# Side-chain swaps in a minibinder against a thioredoxin family protein

The target is a thioredoxin family protein from Bacillales.

Target sequence: MNEWTKEQFLKRLEKGDSGTLYLYTPLCGTCKVAGKMVEVLHEMFPKLSMGKADVNYLPDLAGKFQIESVPCLLLFKNGEVIEKIYAFYSVPFLYEKLTSL

Starting binder sequence: PSAAERRALRQRLRRLIARLRNGDPELFAFFKAVFADDDGNESDDEERALVLFYLEELLRYFEAQAQ

Predicted complex (target, then binder):
Amino acid sequence: MNEWTKEQFLKRLEKGDSGTLYLYTPLCGTCKVAGKMVEVLHEMFPKLSMGKADVNYLPDLAGKFQIESVPCLLLFKNGEVIEKIYAFYSVPFLYEKLTSL
Amino acid sequence: PSAAERRALRQRLRRLIARLRNGDPELFAFFKAVFADDDGNESDDEERALVLFYLEELLRYFEAQAQ
Repeated sequence: MNEWTKEQFLKRLEKGDSGTLYLYTPLCGTCKVAGKMVEVLHEMFPKLSMGKADVNYLPDLAGKFQIESVPCLLLFKNGEVIEKIYAFYSVPFLYEKLTSL
Repeated sequence: PSAAERRALRQRLRRLIARLRNGDPELFAFFKAVFADDDGNESDDEERALVLFYLEELLRYFEAQAQ
């Protein structure tokens, strides 16, 4: 799954894309497990725009979308952020969230 | 997704699981997450096991839905 800059993410929203942005930090222990779940989902949804970013490099975006903690999965549909997920629970749970995009 | 799409997803999951169990290094590298500032190392066996666990969980989920 590709690392995105703020500009790359915002361009995908401007284009009306649907997909996810996975937000993490390198020192986050639970982010490793959550990241593996999202990588499995990336394989299942080849048509979604899916990327990741270290939230420390995205202070403006973190403020705009009120990102309170990591790991966080931002869901966007037709160029709009529609949901923030902090509790990942299971791969099937996330799979069903992504089928709505 | 349609019943046909779910069948295709189950088949793709079975192929991915088999490839990872047979030690496909290119597929494993694809699933290996590397955070930009993560200096930690984990054994390839631990990483592979975690990915397999999630793939198998998802496959069981789809198999239960197919009945």

All structures and binding effects described here come from computation rather than measurement.

## 1. R12->G

The starting design is the current lead. Its R12, in helix 1, donates a hydrogen bond to the backbone of target M44. Swapping in R12->G is predicted to leave a weaker binder.

The mutant cannot be placed reliably on the target, so its contacts are unknown. Glycine has no side chain to make that bond and also tends to loosen helices, and either could account for the loss.

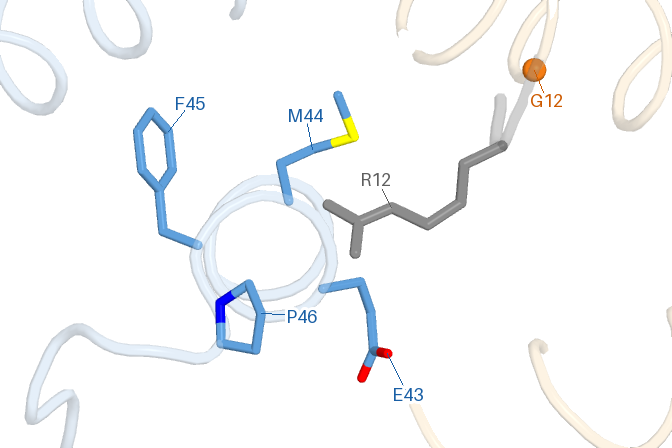
The R12->G site, with the old side chain in gray, the new residue in orange, and target E43, M44, F45 and P46 in blue. Dashes in these pictures mark polar contacts in a single prediction; only those that persist from model to model count as bonds in the text.

## 2. F30->R

F30, in binder helix 2, rests against target E43. The binder carrying F30->R is predicted to outperform the current lead by a wide margin.

R30 forms a salt bridge with target E43. Elsewhere, binder V34 reaches target E39, while binder L16 leaves target E43. The likely reason for the gain is that a carboxylate pairs much better with a positive charge than with a nonpolar ring. This mutant becomes the current lead.

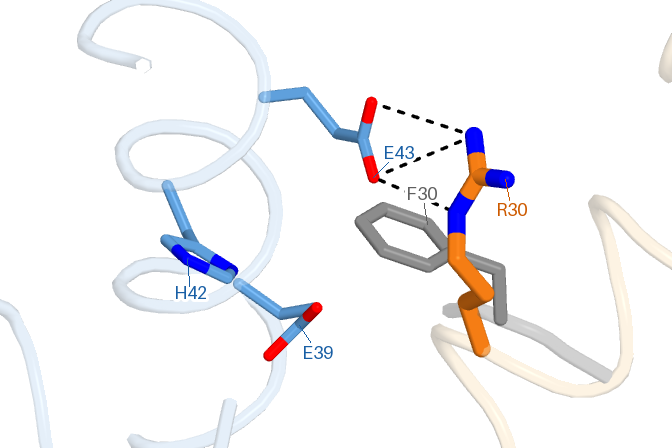
F30->R beside target E39, H42 and E43.

## 3. L55->W + Y61->V

In binder helix 3, L55 touches target V40, while Y61 lies against target P92 and E96 and hydrogen-bonds to the latter. The pair of swaps is expected to weaken the complex.

W55 contacts target V40 and E43 and bonds to the V40 backbone, but V61 keeps only target P92. Binder E47 and L50 also stop packing against target K36. The missing tyrosine bond may be responsible, or the bulky tryptophan may displace the helix. A double swap cannot separate these explanations.

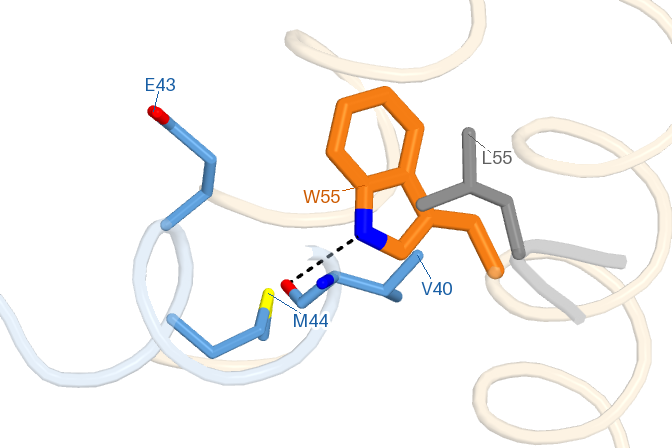
L55->W beside target V40, E43 and M44.

## 4. P1->H + F62->R

The binder's N-terminal P1 only grazes target Y95, whereas F62, in helix 3, sits against that ring. Together these swaps compromise predicted affinity.

H1 finds no lasting partner, and R62 still meets target Y95. Binder A36 gains target P26, but binder V34 loses target E39 and binder L58 loses target P92. That lost packing may explain the decline, though neither swap can be blamed alone.

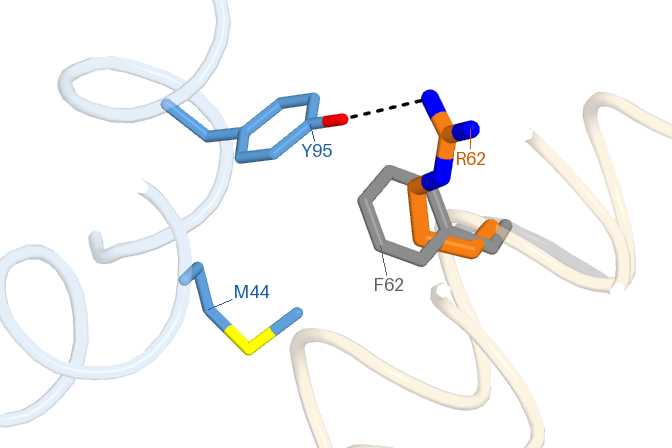
F62->R beside target M44 and Y95.

## 5. F31->L

F31, in binder helix 2, covers target E39 and V40. Swapping in leucine gives a weaker binder in the prediction.

L31 touches target E39 and E43 but no longer V40, and binder E47 stops packing against target K36. Leucine is still hydrophobic, so the problem is probably reach and shape: the larger, flat ring gets to the nonpolar valine between the target's glutamates.

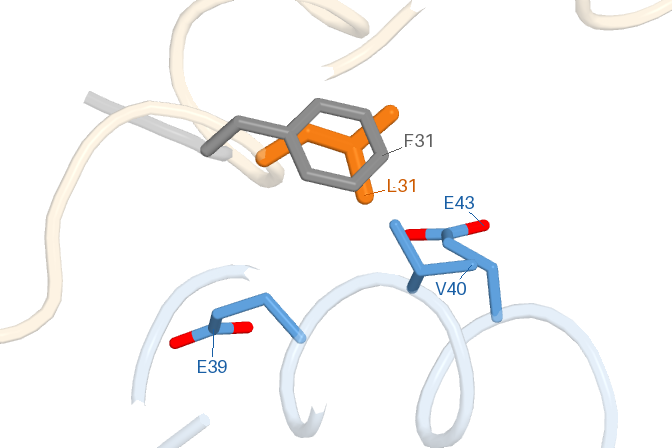
F31->L beside target E39, V40 and E43.

## 6. Y54->Q + L55->V

Y54, in binder helix 3, spans target V33, M37 and V91, and its neighbor L55 meets target V40. With both swaps, the binder is predicted to fall far short of the current lead.

Q54 keeps target M37 and V91 but loses V33. V55 stays on target V40, and binder L16 regains target E43. Although most partners remain, a polar glutamine and a shorter valine probably cover this hydrophobic surface less completely. How the cost divides between them is unknown.

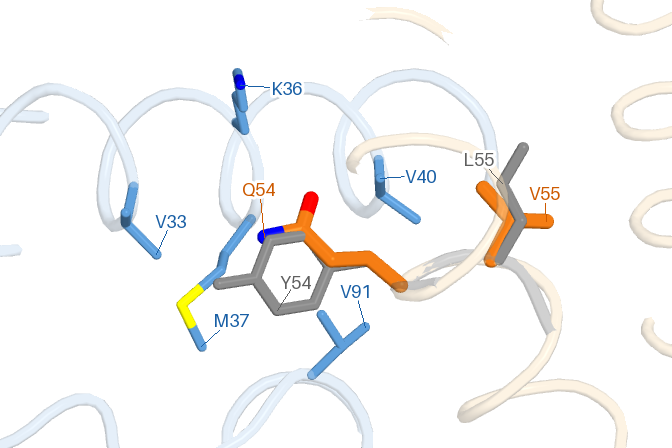
Y54->Q + L55->V beside target V33, K36, M37, V40 and V91.

## 7. Y54->V

Here binder Y54 changes alone, giving up the ring that lies across target V33, M37 and V91. Y54->V is expected to weaken the complex.

V54 contacts target M37, V40 and V91 but misses V33. Binder R12 and E57 add packing against target M44 and V91 respectively, while binder E47 loses its packing against target K36. This single swap shows that position 54 matters by itself, and suggests that a small hydrophobic group cannot replace a broad ring.

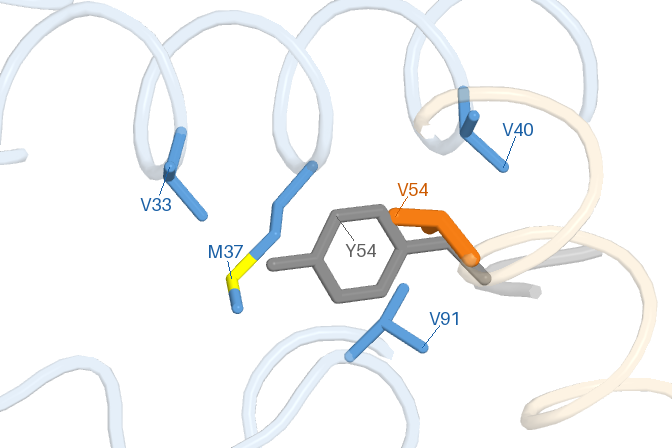
Y54->V beside target V33, M37, V40 and V91.

## 8. Q65->R

Q65, near the end of binder helix 3, makes only glancing contact with target E96. The Q65->R swap leaves predicted affinity about where it was.

R65 is just as loosely associated with target E96, and binder V34 loses target E39. No salt bridge appears, so an opposite charge at the rim seems to offer little without the geometry to pair it. The current lead stays.

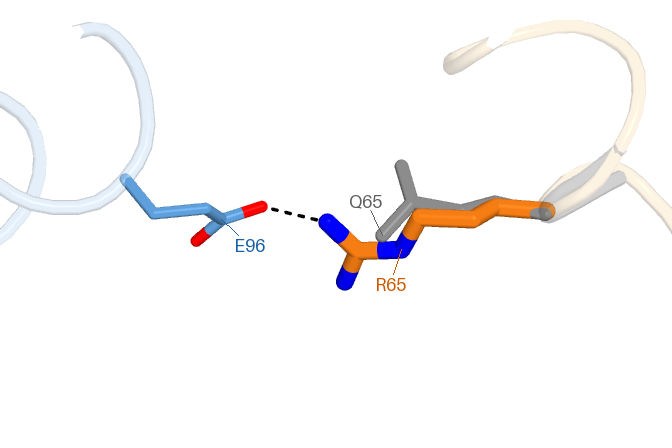
Q65->R beside target E96.

## 9. D39->Y

D39, in the binder loop between helices 2 and 3, forms a salt bridge with target K32. Swapping in tyrosine is predicted to give a roughly equal binder.

Y39 settles against target L27 instead, and binder Y54 loses target V33. The new packing may offset the lost bridge, or neither may be worth much in a loop. The swap is not kept.

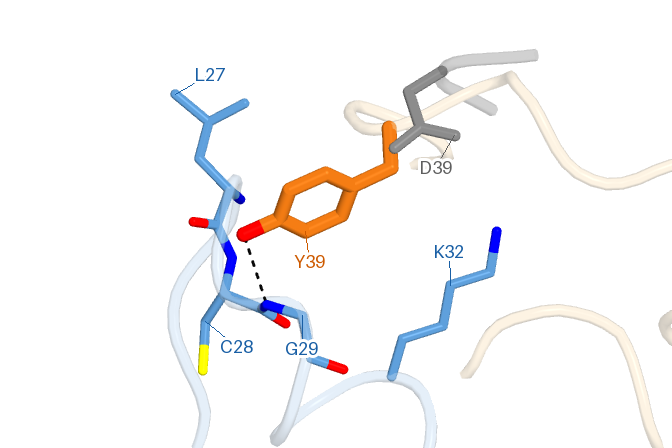
D39->Y beside target L27, C28, G29 and K32.

## 10. F31->I

Binder F31, which lies over target E39 and V40, now becomes isoleucine. This mutant is predicted to bind far less well than the current lead.

No dependable bound arrangement emerges, so there are no new contacts to interpret. Since leucine also fell short, the site probably favors an aromatic ring. Isoleucine branches next to the backbone, which may make it harder still to fit in this helix.

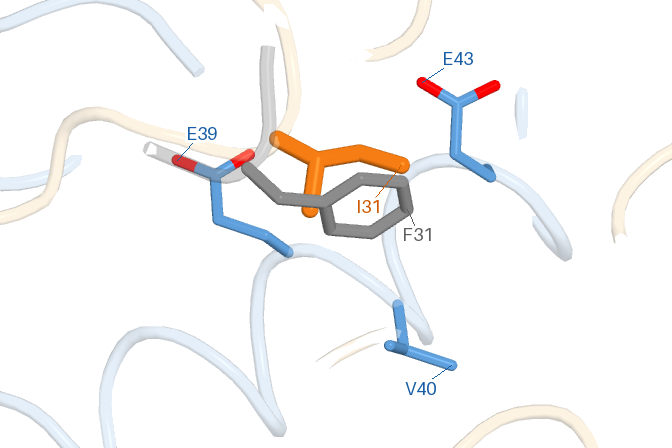
F31->I beside target E39, V40 and E43.

## 11. L50->E + L55->M

In binder helix 3, L50 leans on target K36 and L55 on target V40. These swaps are expected to strengthen the complex greatly.

E50 makes a salt bridge with target K36, and M55 keeps target V40. Binder E42 also bridges to target K36, binder R12 packs against target M44, and binder Y61 reaches target Y95. Packing is lost between binder E47 and target K36, and between binder L58 and target M44.

Giving the lysine an acidic partner is a plausible explanation, but the flexible methionine may contribute too. Both swaps enter the current lead.

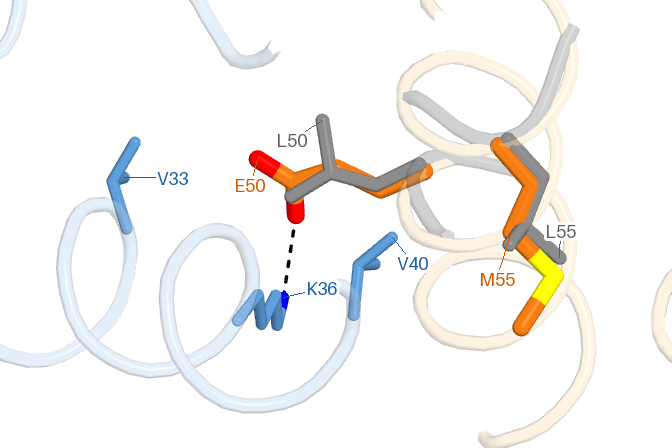
L50->E + L55->M beside target V33, K36 and V40.

## 12. F35->E + F62->L

In the current lead, F35 of helix 2 touches target K32, and F62 touches target M44 and Y95. The double swap has little effect on predicted affinity.

E35 contacts target C31, and L62 keeps only target Y95. Binder L58 recovers target M44, while binder E47 loses a salt bridge to target K32 and binder E57 loses its bond to the target V91 backbone. Neither ring seems essential, although opposing effects could be cancelling. Neither swap is kept.

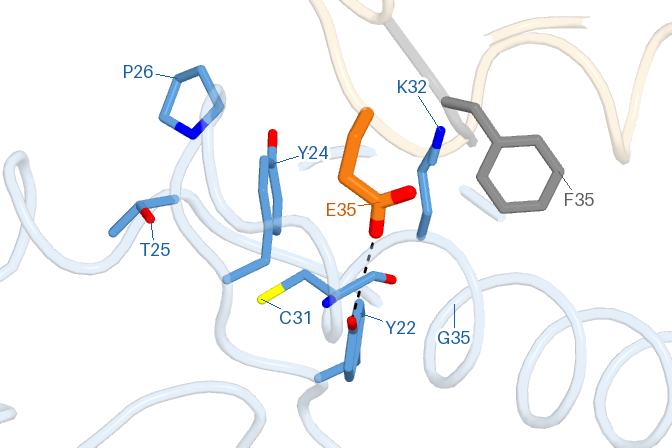
F35->E beside target Y24, P26, C31, K32 and G35.

## 13. R30->Y

Binder R30 holds the salt bridge to target E43. Swapping in tyrosine is predicted to leave a much weaker binder.

Y30 hydrogen-bonds to target E39 and H42, and binder R12 now bridges to target E43. Among other shifts, binder F31 loses target E43 and binder L58 loses target P92. Arginine ranks well above both phenylalanine and tyrosine here, which suggests that neutral hydrogen bonds cannot stand in for a well-placed charge.

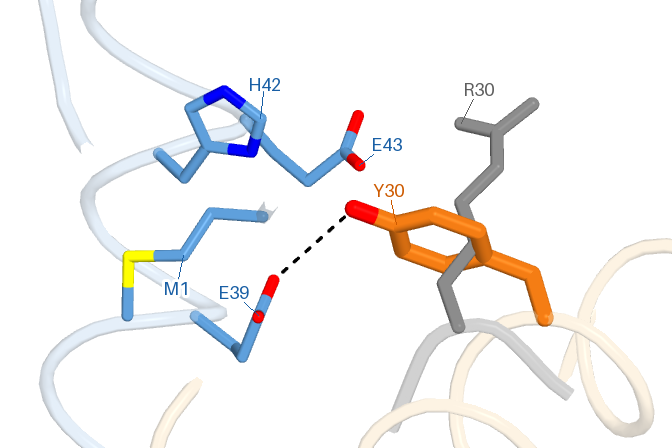
R30->Y beside target M1, E39, H42 and E43.

## 14. L27->M

Binder L27, in helix 2, just brushes target E43. The binder carrying L27->M is predicted to underperform the current lead.

M27 remains marginal to target E43, so its own contacts do not explain the result. Farther away, binder R12, F35 and Y61 lose packing against target M44, K32 and Y95 respectively. Perhaps the swap changes how the binder's helices sit together.

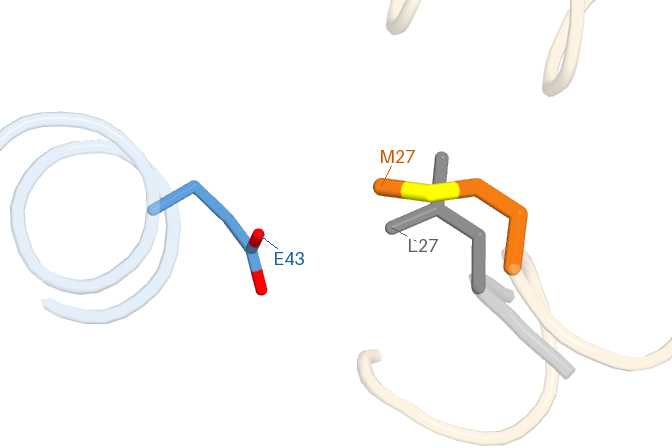
L27->M beside target E43.

## 15. L16->Y + D39->L

L16, in binder helix 1, touches target E43, while binder D39 has no stable partner in the current lead. This pair is expected to weaken the complex.

Y16 hydrogen-bonds to target E43 and lies against both E43 and M44, and L39 stays unengaged. Binder F31, however, loses target E43, and binder Y61 loses target Y95. The tyrosine may crowd its neighbors, or leucine may suit the loop poorly. Extra contacts at one position need not improve the whole interface.

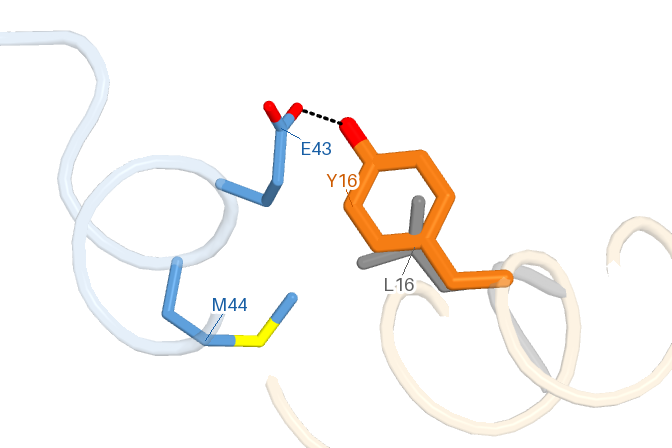
L16->Y beside target E43 and M44.

## 16. F62->Q

Binder F62 rests on target M44 and Y95. The F62->Q swap boosts predicted affinity.

Q62 keeps target Y95, and binder L58 takes up target M44. In helix 1, binder R6 gains a salt bridge to target E96 and binder L9 reaches target F45, though binder E57 loses its bond to the target V91 backbone.

A slim, neutral, polar residue may let the surrounding helices settle better. Arginine and leucine brought no gain here, but each came with a second swap, so the comparison is imperfect. F62->Q joins the current lead.

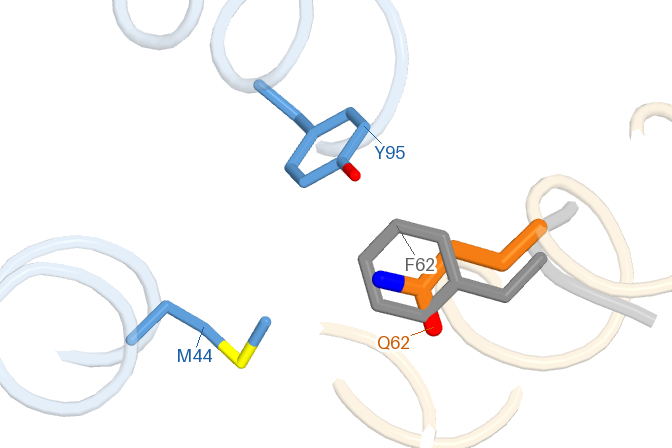
F62->Q beside target M44 and Y95.

## 17. Y54->I

Binder Y54 now lies against target M37 and V91. Swapping in isoleucine is predicted to give a far weaker binder.

The modelled placement is too uncertain to read contacts from. Taken with the earlier mutants at this position, the result suggests that the patch needs the breadth of the tyrosine ring. Why isoleucine costs more than valine did, in an earlier lead, is unclear.

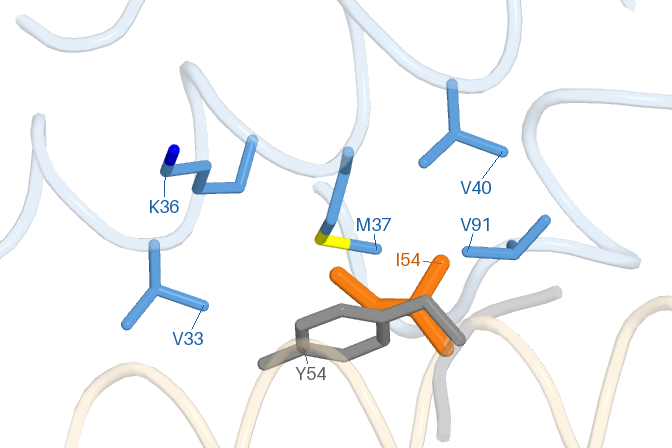
Y54->I beside target V33, K36, M37, V40 and V91.

## 18. E47->I

E47, early in binder helix 3, only skims target K32 and K36. The binder carrying E47->I is predicted to outperform the current lead.

I47 has no persistent contact with the target, so the benefit is probably indirect, perhaps through repositioning of the preceding acidic loop. The backbone of binder A36 now hydrogen-bonds to target K32, which loses its packing with binder F35 and its salt bridges to binder D38 and E42. Binder Q62 adds a hydrogen bond to target Y95. The swap is kept.

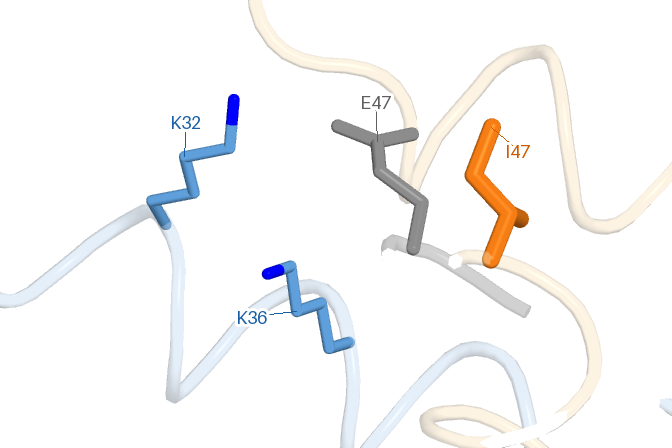
E47->I beside target K32 and K36.

## 19. P1->N + F35->D

In the current lead, P1 touches target T99 and F35 touches target K36. These swaps compromise predicted affinity.

N1 keeps target T99, and D35 adds a salt bridge with target K36. Binder L16, R30 and V34 gain some packing, but the backbone bond from binder A36 to target K32 disappears. Aspartate is a poor helix former, and its bridge may add little at a lysine already paired with binder E50. The terminal swap could also contribute. Neither is kept.

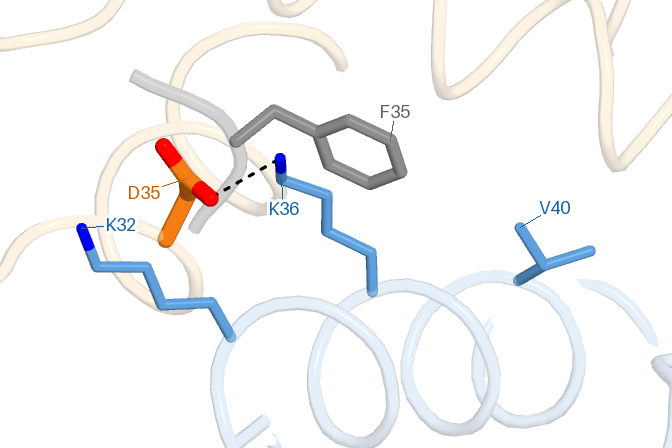
F35->D beside target K32, K36 and V40.

## The best design

The best design is mutant 18, which carries F30->R + E47->I + L50->E + L55->M + F62->Q. It is predicted to bind far better than the start, and its interface is modelled with confidence.

Final binder sequence: PSAAERRALRQRLRRLIARLRNGDPELFARFKAVFADDDGNESDDEIRAEVLFYMEELLRYQEAQAQ

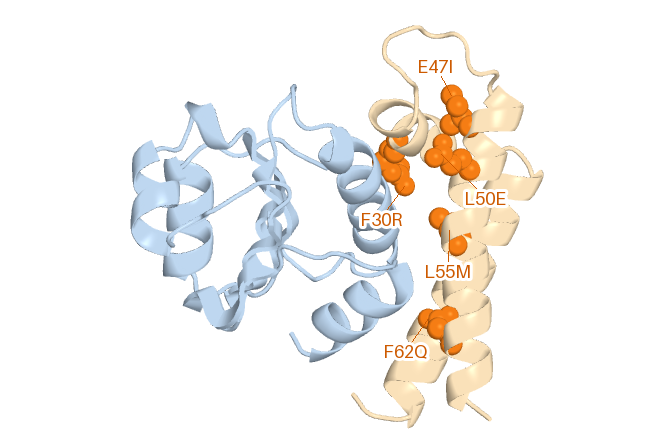
The whole final complex, with the target in pale blue, the binder in pale orange, and side chains that differ from the start as orange spheres.

## What this target wants from a binder

The predictions favor a well-covered hydrophobic center. Binder F31 lies over target V40 and its flanking glutamates, and binder Y54 covers target M37 and V91. Both positions do best with their aromatic rings. Binder L9, L13 and L58 gather around target M44, and binder Y61 meets target P92, Y95 and E96, although none of these is tested alone.

Around that center, the predictions favor polar groups that reach a specific partner. Arginine at binder position 30 pairs with target E43, and arginine at 12 bonds to the nearby target backbone. Glutamate at binder position 50 pairs with target K36, with the caveat that its gain is shared with methionine at 55. At the edges, glutamine is preferred to phenylalanine at binder position 62, beside target Y95, and isoleucine to glutamate at 47.

The predictions argue against aliphatic replacements at binder positions 31 and 54, aromatic rings at 30, glycine at 12 and methionine at 27. They also discourage choosing a swap for one attractive new bond, since several mutants gain such a bond and still lose predicted affinity.